# Designing a minibinder against a gammaproteobacterial thioesterase domain

The target is a thioesterase domain-containing protein from Gammaproteobacteria.

Target sequence: MDDSEIRTLISLVPYARTIGIKMSEETGCYLLPVKMSNVGNPTLPALHGGAVAGFMELSAMLYVLQQSESEKIPKVIDFAVDYVRAGKYLATHSRCKLVYLGRRMINVSVSAWQEDEAAPIAMARAQFLIKG

Starting binder: SGEEKVRKLIRIIRLAEQMWAQVDEPVARTIRIIRENVKKAGSLEHAKQILRTLRQIYRDDPLIVEILNIILDFLN

Structure prediction before any mutation:
Amino acid sequence: MDDSEIRTLISLVPYARTIGIKMSEETGCYLLPVKMSNVGNPTLPALHGGAVAGFMELSAMLYVLQQSESEKIPKVIDFAVDYVRAGKYLATHSRCKLVYLGRRMINVSVSAWQEDEAAPIAMARAQFLIKG
Amino acid sequence: SGEEKVRKLIRIIRLAEQMWAQVDEPVARTIRIIRENVKKAGSLEHAKQILRTLRQIYRDDPLIVEILNIILDFLN
Repeated sequence: MDDSEIRTLISLVPYARTIGIKMSEETGCYLLPVKMSNVGNPTLPALHGGAVAGFMELSAMLYVLQQSESEKIPKVIDFAVDYVRAGKYLATHSRCKLVYLGRRMINVSVSAWQEDEAAPIAMARAQFLIKG
Repeated sequence: SGEEKVRKLIRIIRLAEQMWAQVDEPVARTIRIIRENVKKAGSLEHAKQILRTLRQIYRDDPLIVEILNIILDFLN
């Protein structure tokens, strides 16, 4: 999918619409704006303890959709997050990188930071099935 | 091209349908109805007219109206 297609998809989907995830100008980079209006909102319970992890997983899935022509949501095989420090009430950025592309699966890394990319708040690896 | 835009839109809607099915099945079913009607379009302008008609049908559902507005904006 190209950038225009992904931006439209982000606008349509439930979690992205709720939290306001955006694509950054650079491919594979995403932004989670500050959530000033929804502290304690019921839409957060599924991602409350893992709001950063949910953002990173969604970032990884969107990145995989840009790397493929799939007509299906990539199935998550594995997702592991290392929390480095607690997230503040600040905008959060992510960067996805391709780790491995196989015939049936793709492995991506995600770094998340708030103030300084060199000092991330979390790092993740995600593995997706890319053929049904 | 108009035909290419409609093909891209159908792919986007199919993916959105799958994501909504994980959290709100009634919304996902409505998105499926939208996709199936857009697939019947013979042109970009026909697709837009179908979407405007659906927007009138769903006028009392603010979420569906917003979804249809986003879809129409993609085609413009």

All structures and binding outcomes here are computational predictions, and none comes from an assay.

## Round 1: R14Q

R14Q, in the binder's first helix, is predicted to be neutral. Arg14 forms a salt bridge with the target's Glu71, whereas glutamine hydrogen-bonds to that residue's backbone. One polar link may make up for the other, and the starting design remains the running best.

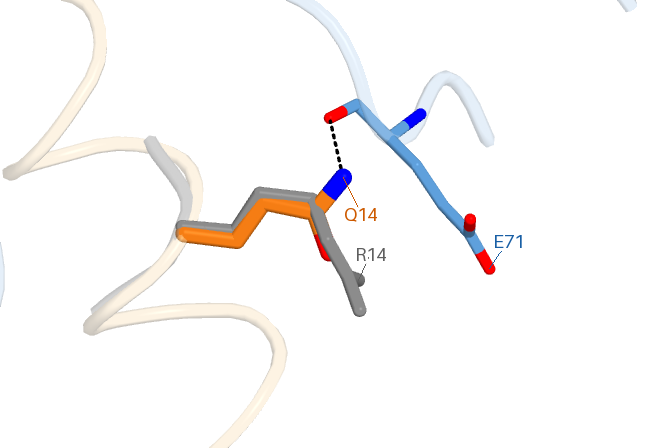
R14Q beside target Glu71, with the old side chain gray, the new one orange and target residues blue. In every panel, a dashed line is a polar contact in that particular model; the text goes by what most predictions agree on, which may be fewer bonds.

## Round 2: R11K, R14Q, L15Y, I70M

Together these mutations are predicted to weaken binding. Tyr15 keeps leucine's packing and adds a hydrogen bond to the backbone of target Ser70. However, Lys11 and Gln14 only graze the target, and Met70, in helix 4, loses target Leu12. No single cause is isolated, and the set is dropped.

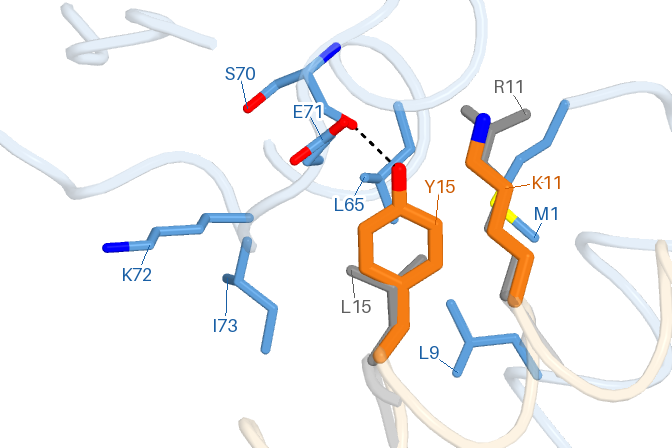
L15Y and R11K near target Met1, Leu9, Leu65 and Ser70 to Ile73.

## Round 3: I71A

I71A leaves predicted binding about the same and is not kept. Alanine gives up isoleucine's contact with target Leu12, perhaps cheaply because the binder's Ala16, Ile67 and Ile70 also cover that leucine.

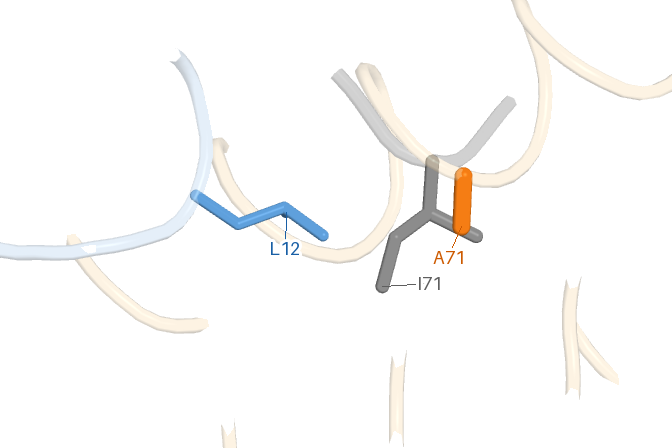
I71A next to target Leu12.

## Round 4: R11E

R11E comes out far behind in the prediction and is discarded. Arg11 only brushes the target, but its neighbors there include Glu5 and Glu69. The variant has no reliable binding pose, plausibly because these acidic residues repel another carboxylate.

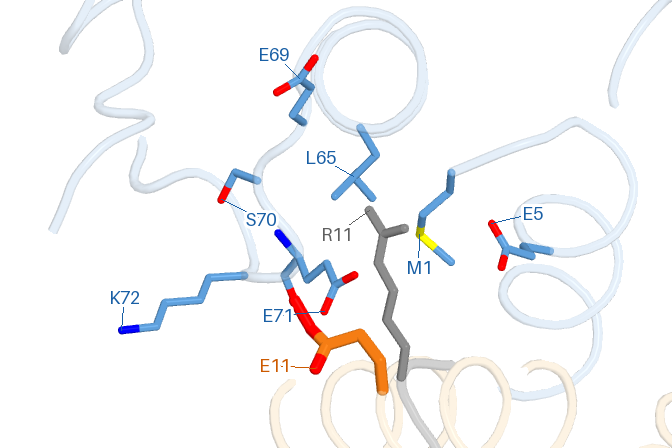
R11E amid target residues including Glu5, Glu69 and Glu71.

## Round 5: F74L

With F74L in helix 4, the binder is predicted to bind worse. Phenylalanine rests against target Thr8, which the smaller leucine hardly reaches. The binder's Lys8 also loses target Asp2 and Glu5, suggesting that the ring steadies this edge of the interface. Phe74 stays.

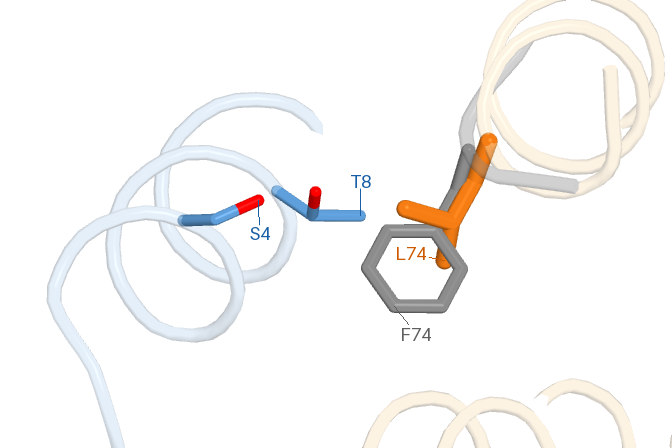
F74L beside target Ser4 and Thr8.

## Round 6: K8N, I12K, R14K, Q18K

This set of helix 1 mutations is predicted to be strongly deleterious and is not carried forward. The original residues supply salt bridges to target Asp2 and Glu71, packing around Leu9, and hydrogen bonds to the backbone of Glu71 and Ile73. The variant cannot be placed with confidence. Burying a charge at position 12 is one possible cause.

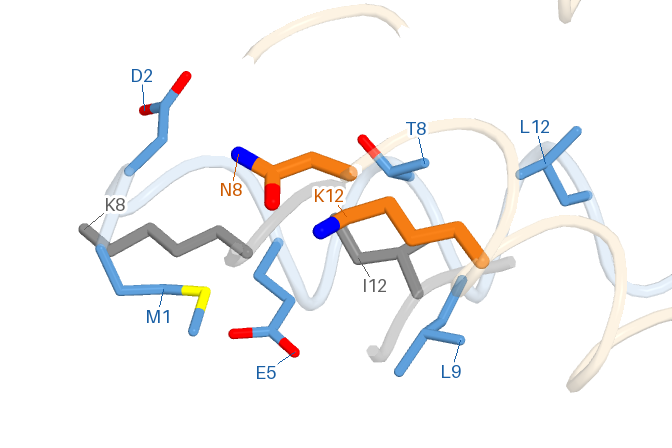
I12K and K8N near target Asp2, Glu5, Thr8 and Leu9.

## Round 7: L15H, M19F, R35K, F74Y

The combination is predicted to be neutral, leaving the running best unchanged. His15 loses leucine's contacts with target Lys72 and Ile73, while Phe19 adds Leu9 to methionine's partners, so loss and gain may cancel. Tyr74 still meets target Thr8, and position 35, in helix 2, makes no lasting contact with either side chain.

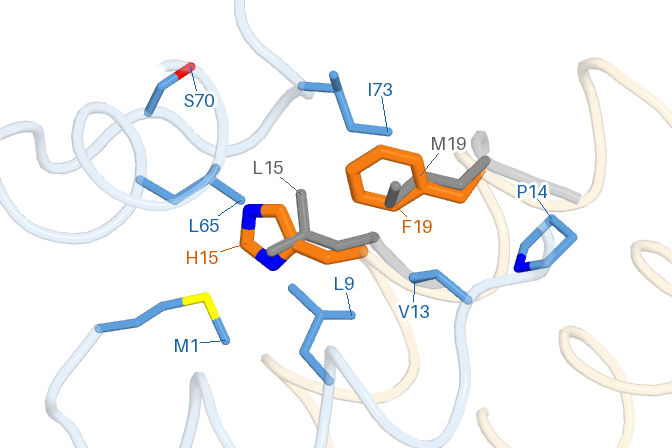
L15H and M19F among target Met1, Leu9, Val13, Leu65 and Ile73.

## Round 8: A16W

A16W is predicted to strengthen binding and becomes the running best. Alanine touches only target Leu12, whereas tryptophan spreads across Thr8, Leu9 and Leu12 and hydrogen-bonds to the Leu9 backbone. The binder's Arg11 also engages the target more closely. These gains apparently outweigh Met19 losing target Met61 and Ile70 losing Ser11 and Leu12.

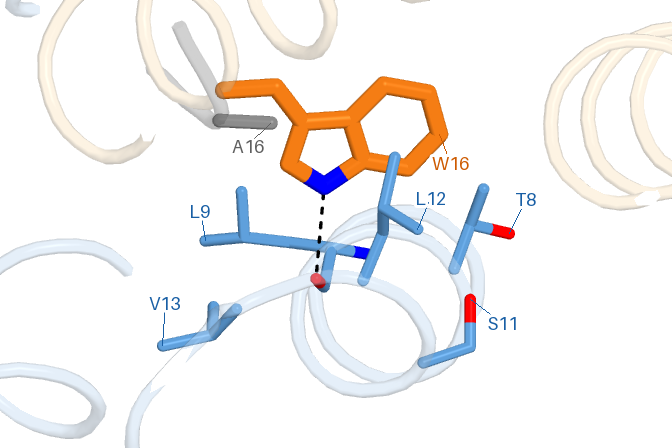
A16W against target Thr8, Leu9 and Leu12.

## Round 9: W16A, M19F, W20S, E66D

These mutations come out about level in the prediction, so the Trp16 design stands. Ala16 retreats to target Leu12, and Ser20 loses the hydrogen bond to that residue's backbone. Asp66 preserves the salt bridge to target Arg17. Phe19 reaches Leu9, Met61 and Leu65, nonpolar packing that may offset the removal of both tryptophans.

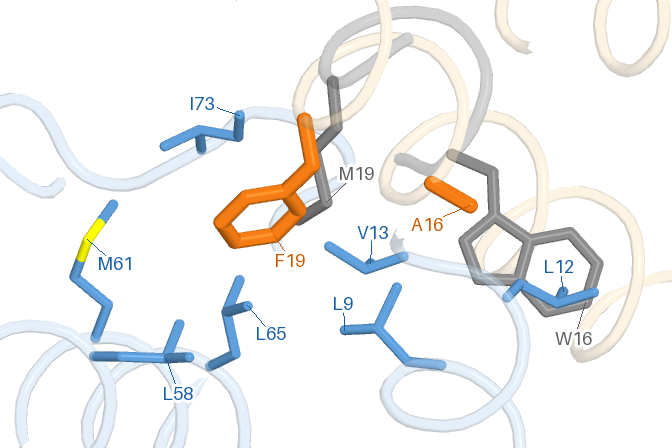
M19F and W16A near target Leu9, Leu12, Val13, Met61 and Leu65.

## Round 10: R7N, R14Y, V23L, I70L

Predicted binding is much weaker with this set, which is dropped. Tyrosine cannot reproduce Arg14's salt bridge to target Glu71, and V23L enlarges a side chain lying against Pro14. Arg7 and Ile70 have little contact to lose. With no dependable pose for the variant, the cause remains unclear.

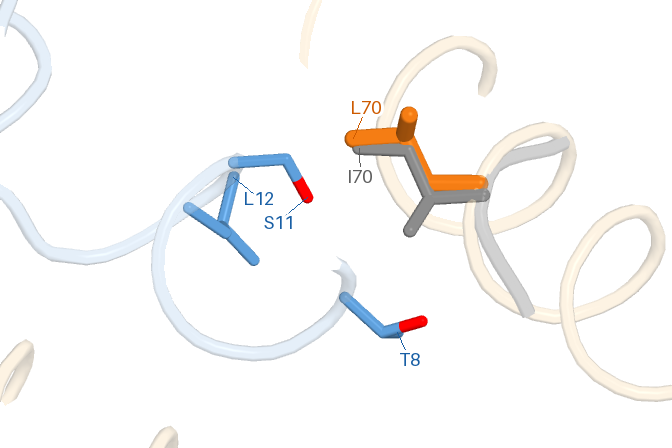
I70L near target Thr8, Ser11 and Leu12, with the variant laid onto the earlier design's pose.

## Round 11: L15Y

On its own, L15Y comes out behind in the prediction and is not kept. Tyrosine retains leucine's partners, adds target Met1 and hydrogen-bonds to the Ser70 backbone. Meanwhile the binder's Arg11 loses packing on Glu69 and Glu71, as does Arg14 on Glu71. In this background, the ring may gain its contacts at its neighbors' expense.

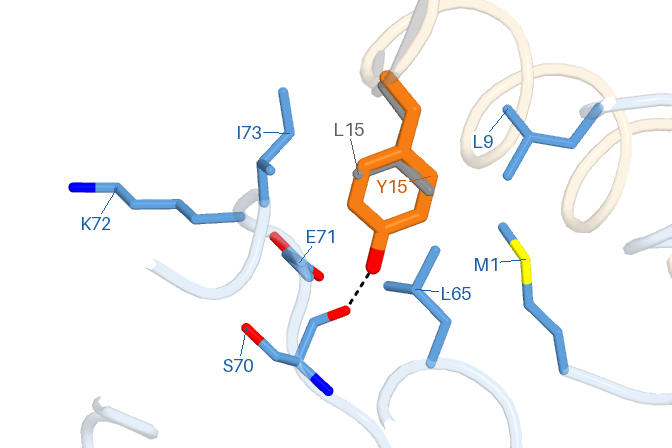
L15Y among target Met1, Leu9, Leu65 and Ser70 to Ile73.

## Round 12: L15S

The L15S variant is predicted to bind far worse, with no trustworthy pose. Leucine nestles among target Leu9, Leu65 and Ile73, and a small polar serine would probably leave this hydrophobic site unfilled. Leu15 stays.

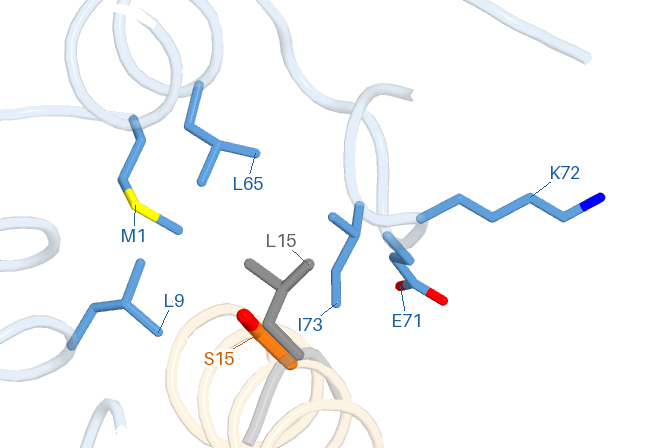
L15S near target Leu9, Leu65 and Ile73, with the variant laid onto the earlier design's pose.

## Round 13: K8R, R11Y, M19L, F74L

This group is predicted to weaken binding greatly and is set aside. Arg8 trades target Asp2 for salt bridges to Glu5 and Glu69. Tyr11 loses arginine's salt bridge to Glu69 and its hydrogen bonds to the backbone of Leu65 and Ser68. Leu19 no longer reaches Pro14, nor Leu74 Glu5. Any of these losses could contribute.

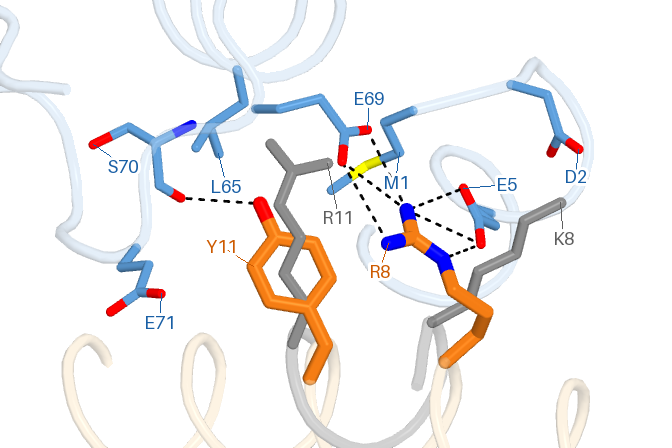
R11Y and K8R near target Asp2, Glu5, Glu69 and Ser70.

## Round 14: R11V

R11V is predicted to be deleterious, so arginine remains. In the running best, Arg11 pairs with target Glu69 and hydrogen-bonds to the backbone of Leu65, Ser68 and Ser70. Valine merely packs against Glu71, suggesting that this site rewards a long, positively charged hydrogen-bond donor.

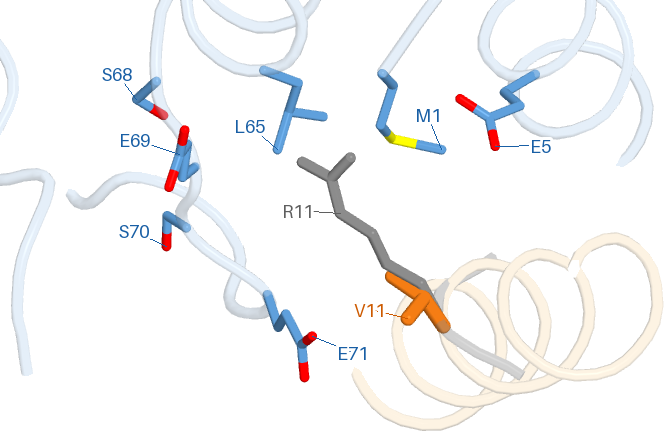
R11V beside target Leu65 and Ser68 to Glu71.

## Round 15: L15Y, W16A, M19F, E66D

This combination comes out far ahead in the prediction and becomes the running best. Tyr15 adds target Met1 and the hydrogen bond to the Ser70 backbone, while Phe19 extends to Leu58, Met61 and Leu65. With Ala16 restored, the binder's Ile70 regains target Ser11 and Leu12. Asp66 holds Arg17, although Arg14 loses its salt bridge to Glu71.

Removing Trp16 may let both new rings settle, but no mutation can be credited alone. The design differs from that of round 9 only in having Tyr15 and retaining Trp20.

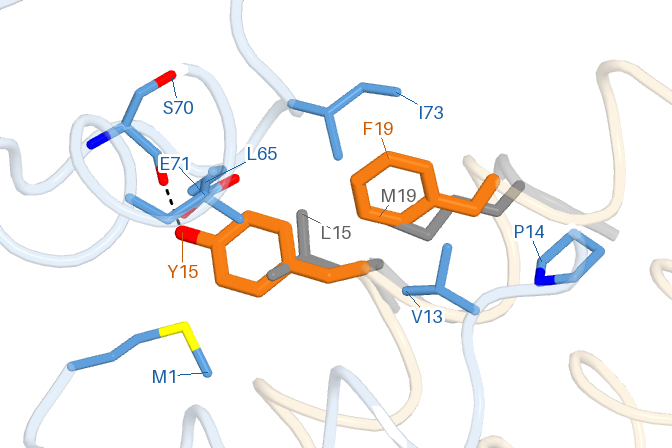
L15Y and M19F against target Met1, Val13, Pro14, Leu65, Ser70 and Ile73.

## Round 16: W20I

W20I is predicted to weaken binding sharply and is not kept. Isoleucine still touches target Pro14 but cannot donate tryptophan's hydrogen bond to the Leu12 backbone, and the binder's Phe74 loses target Glu5. The hydrogen bond probably matters, and its loss in round 9 may have been masked by the accompanying mutations.

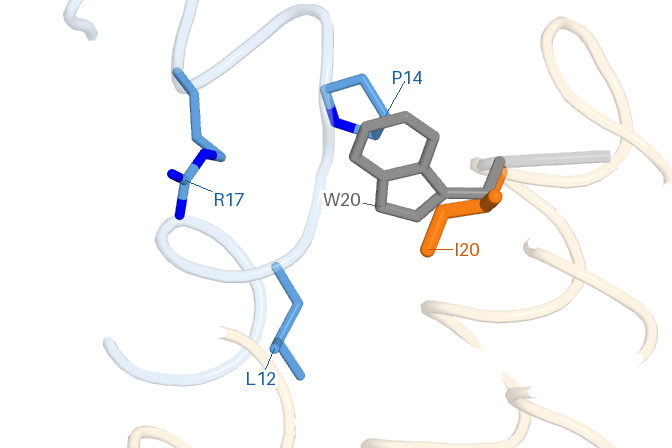
W20I near target Leu12, Pro14 and Arg17.

## The best design and what the target asks of a binder

The round 15 design is the best overall. It differs from the start by L15Y, M19F and E66D, and is predicted to bind far better, through a confidently modelled interface.

Final binder: SGEEKVRKLIRIIRYAEQFWAQVDEPVARTIRIIRENVKKAGSLEHAKQILRTLRQIYRDDPLIVDILNIILDFLN

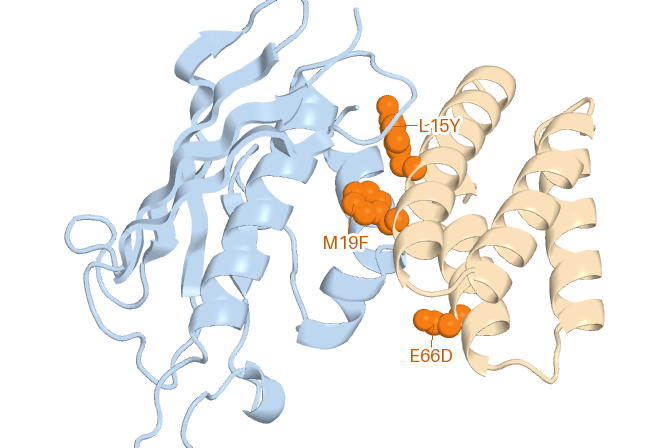
The final complex, with the target pale blue, the binder pale orange and side chains that differ from the start as orange spheres.

The predictions favor a hydrophobic face on helix 1, with Ile12 against target Leu9, a bulky residue at 15, and Phe19 reaching toward Leu58, Met61 and Leu65. Tyr15 is favored only in company with Ala16, Phe19 and Asp66, while Trp16 helps in the Leu15 and Met19 background. Trp20 and Gln18 add hydrogen bonds to the target backbone.

Around this core, the favored design sets Lys8 and Arg11 against the target's acidic residues and Asp66 against its Arg17. Helix 4 covers target Leu12 with Ile67 and Ile70, and Thr8 with an aromatic ring at 74. Binder positions 14 and 71 tolerate glutamine and alanine, respectively, in the starting design.

The predictions argue against glutamate or valine at 11, serine at 15, isoleucine at 20 and leucine at 74. They also favor judging large neighboring side chains together, since a mutation that costs on its own can belong to the best combination.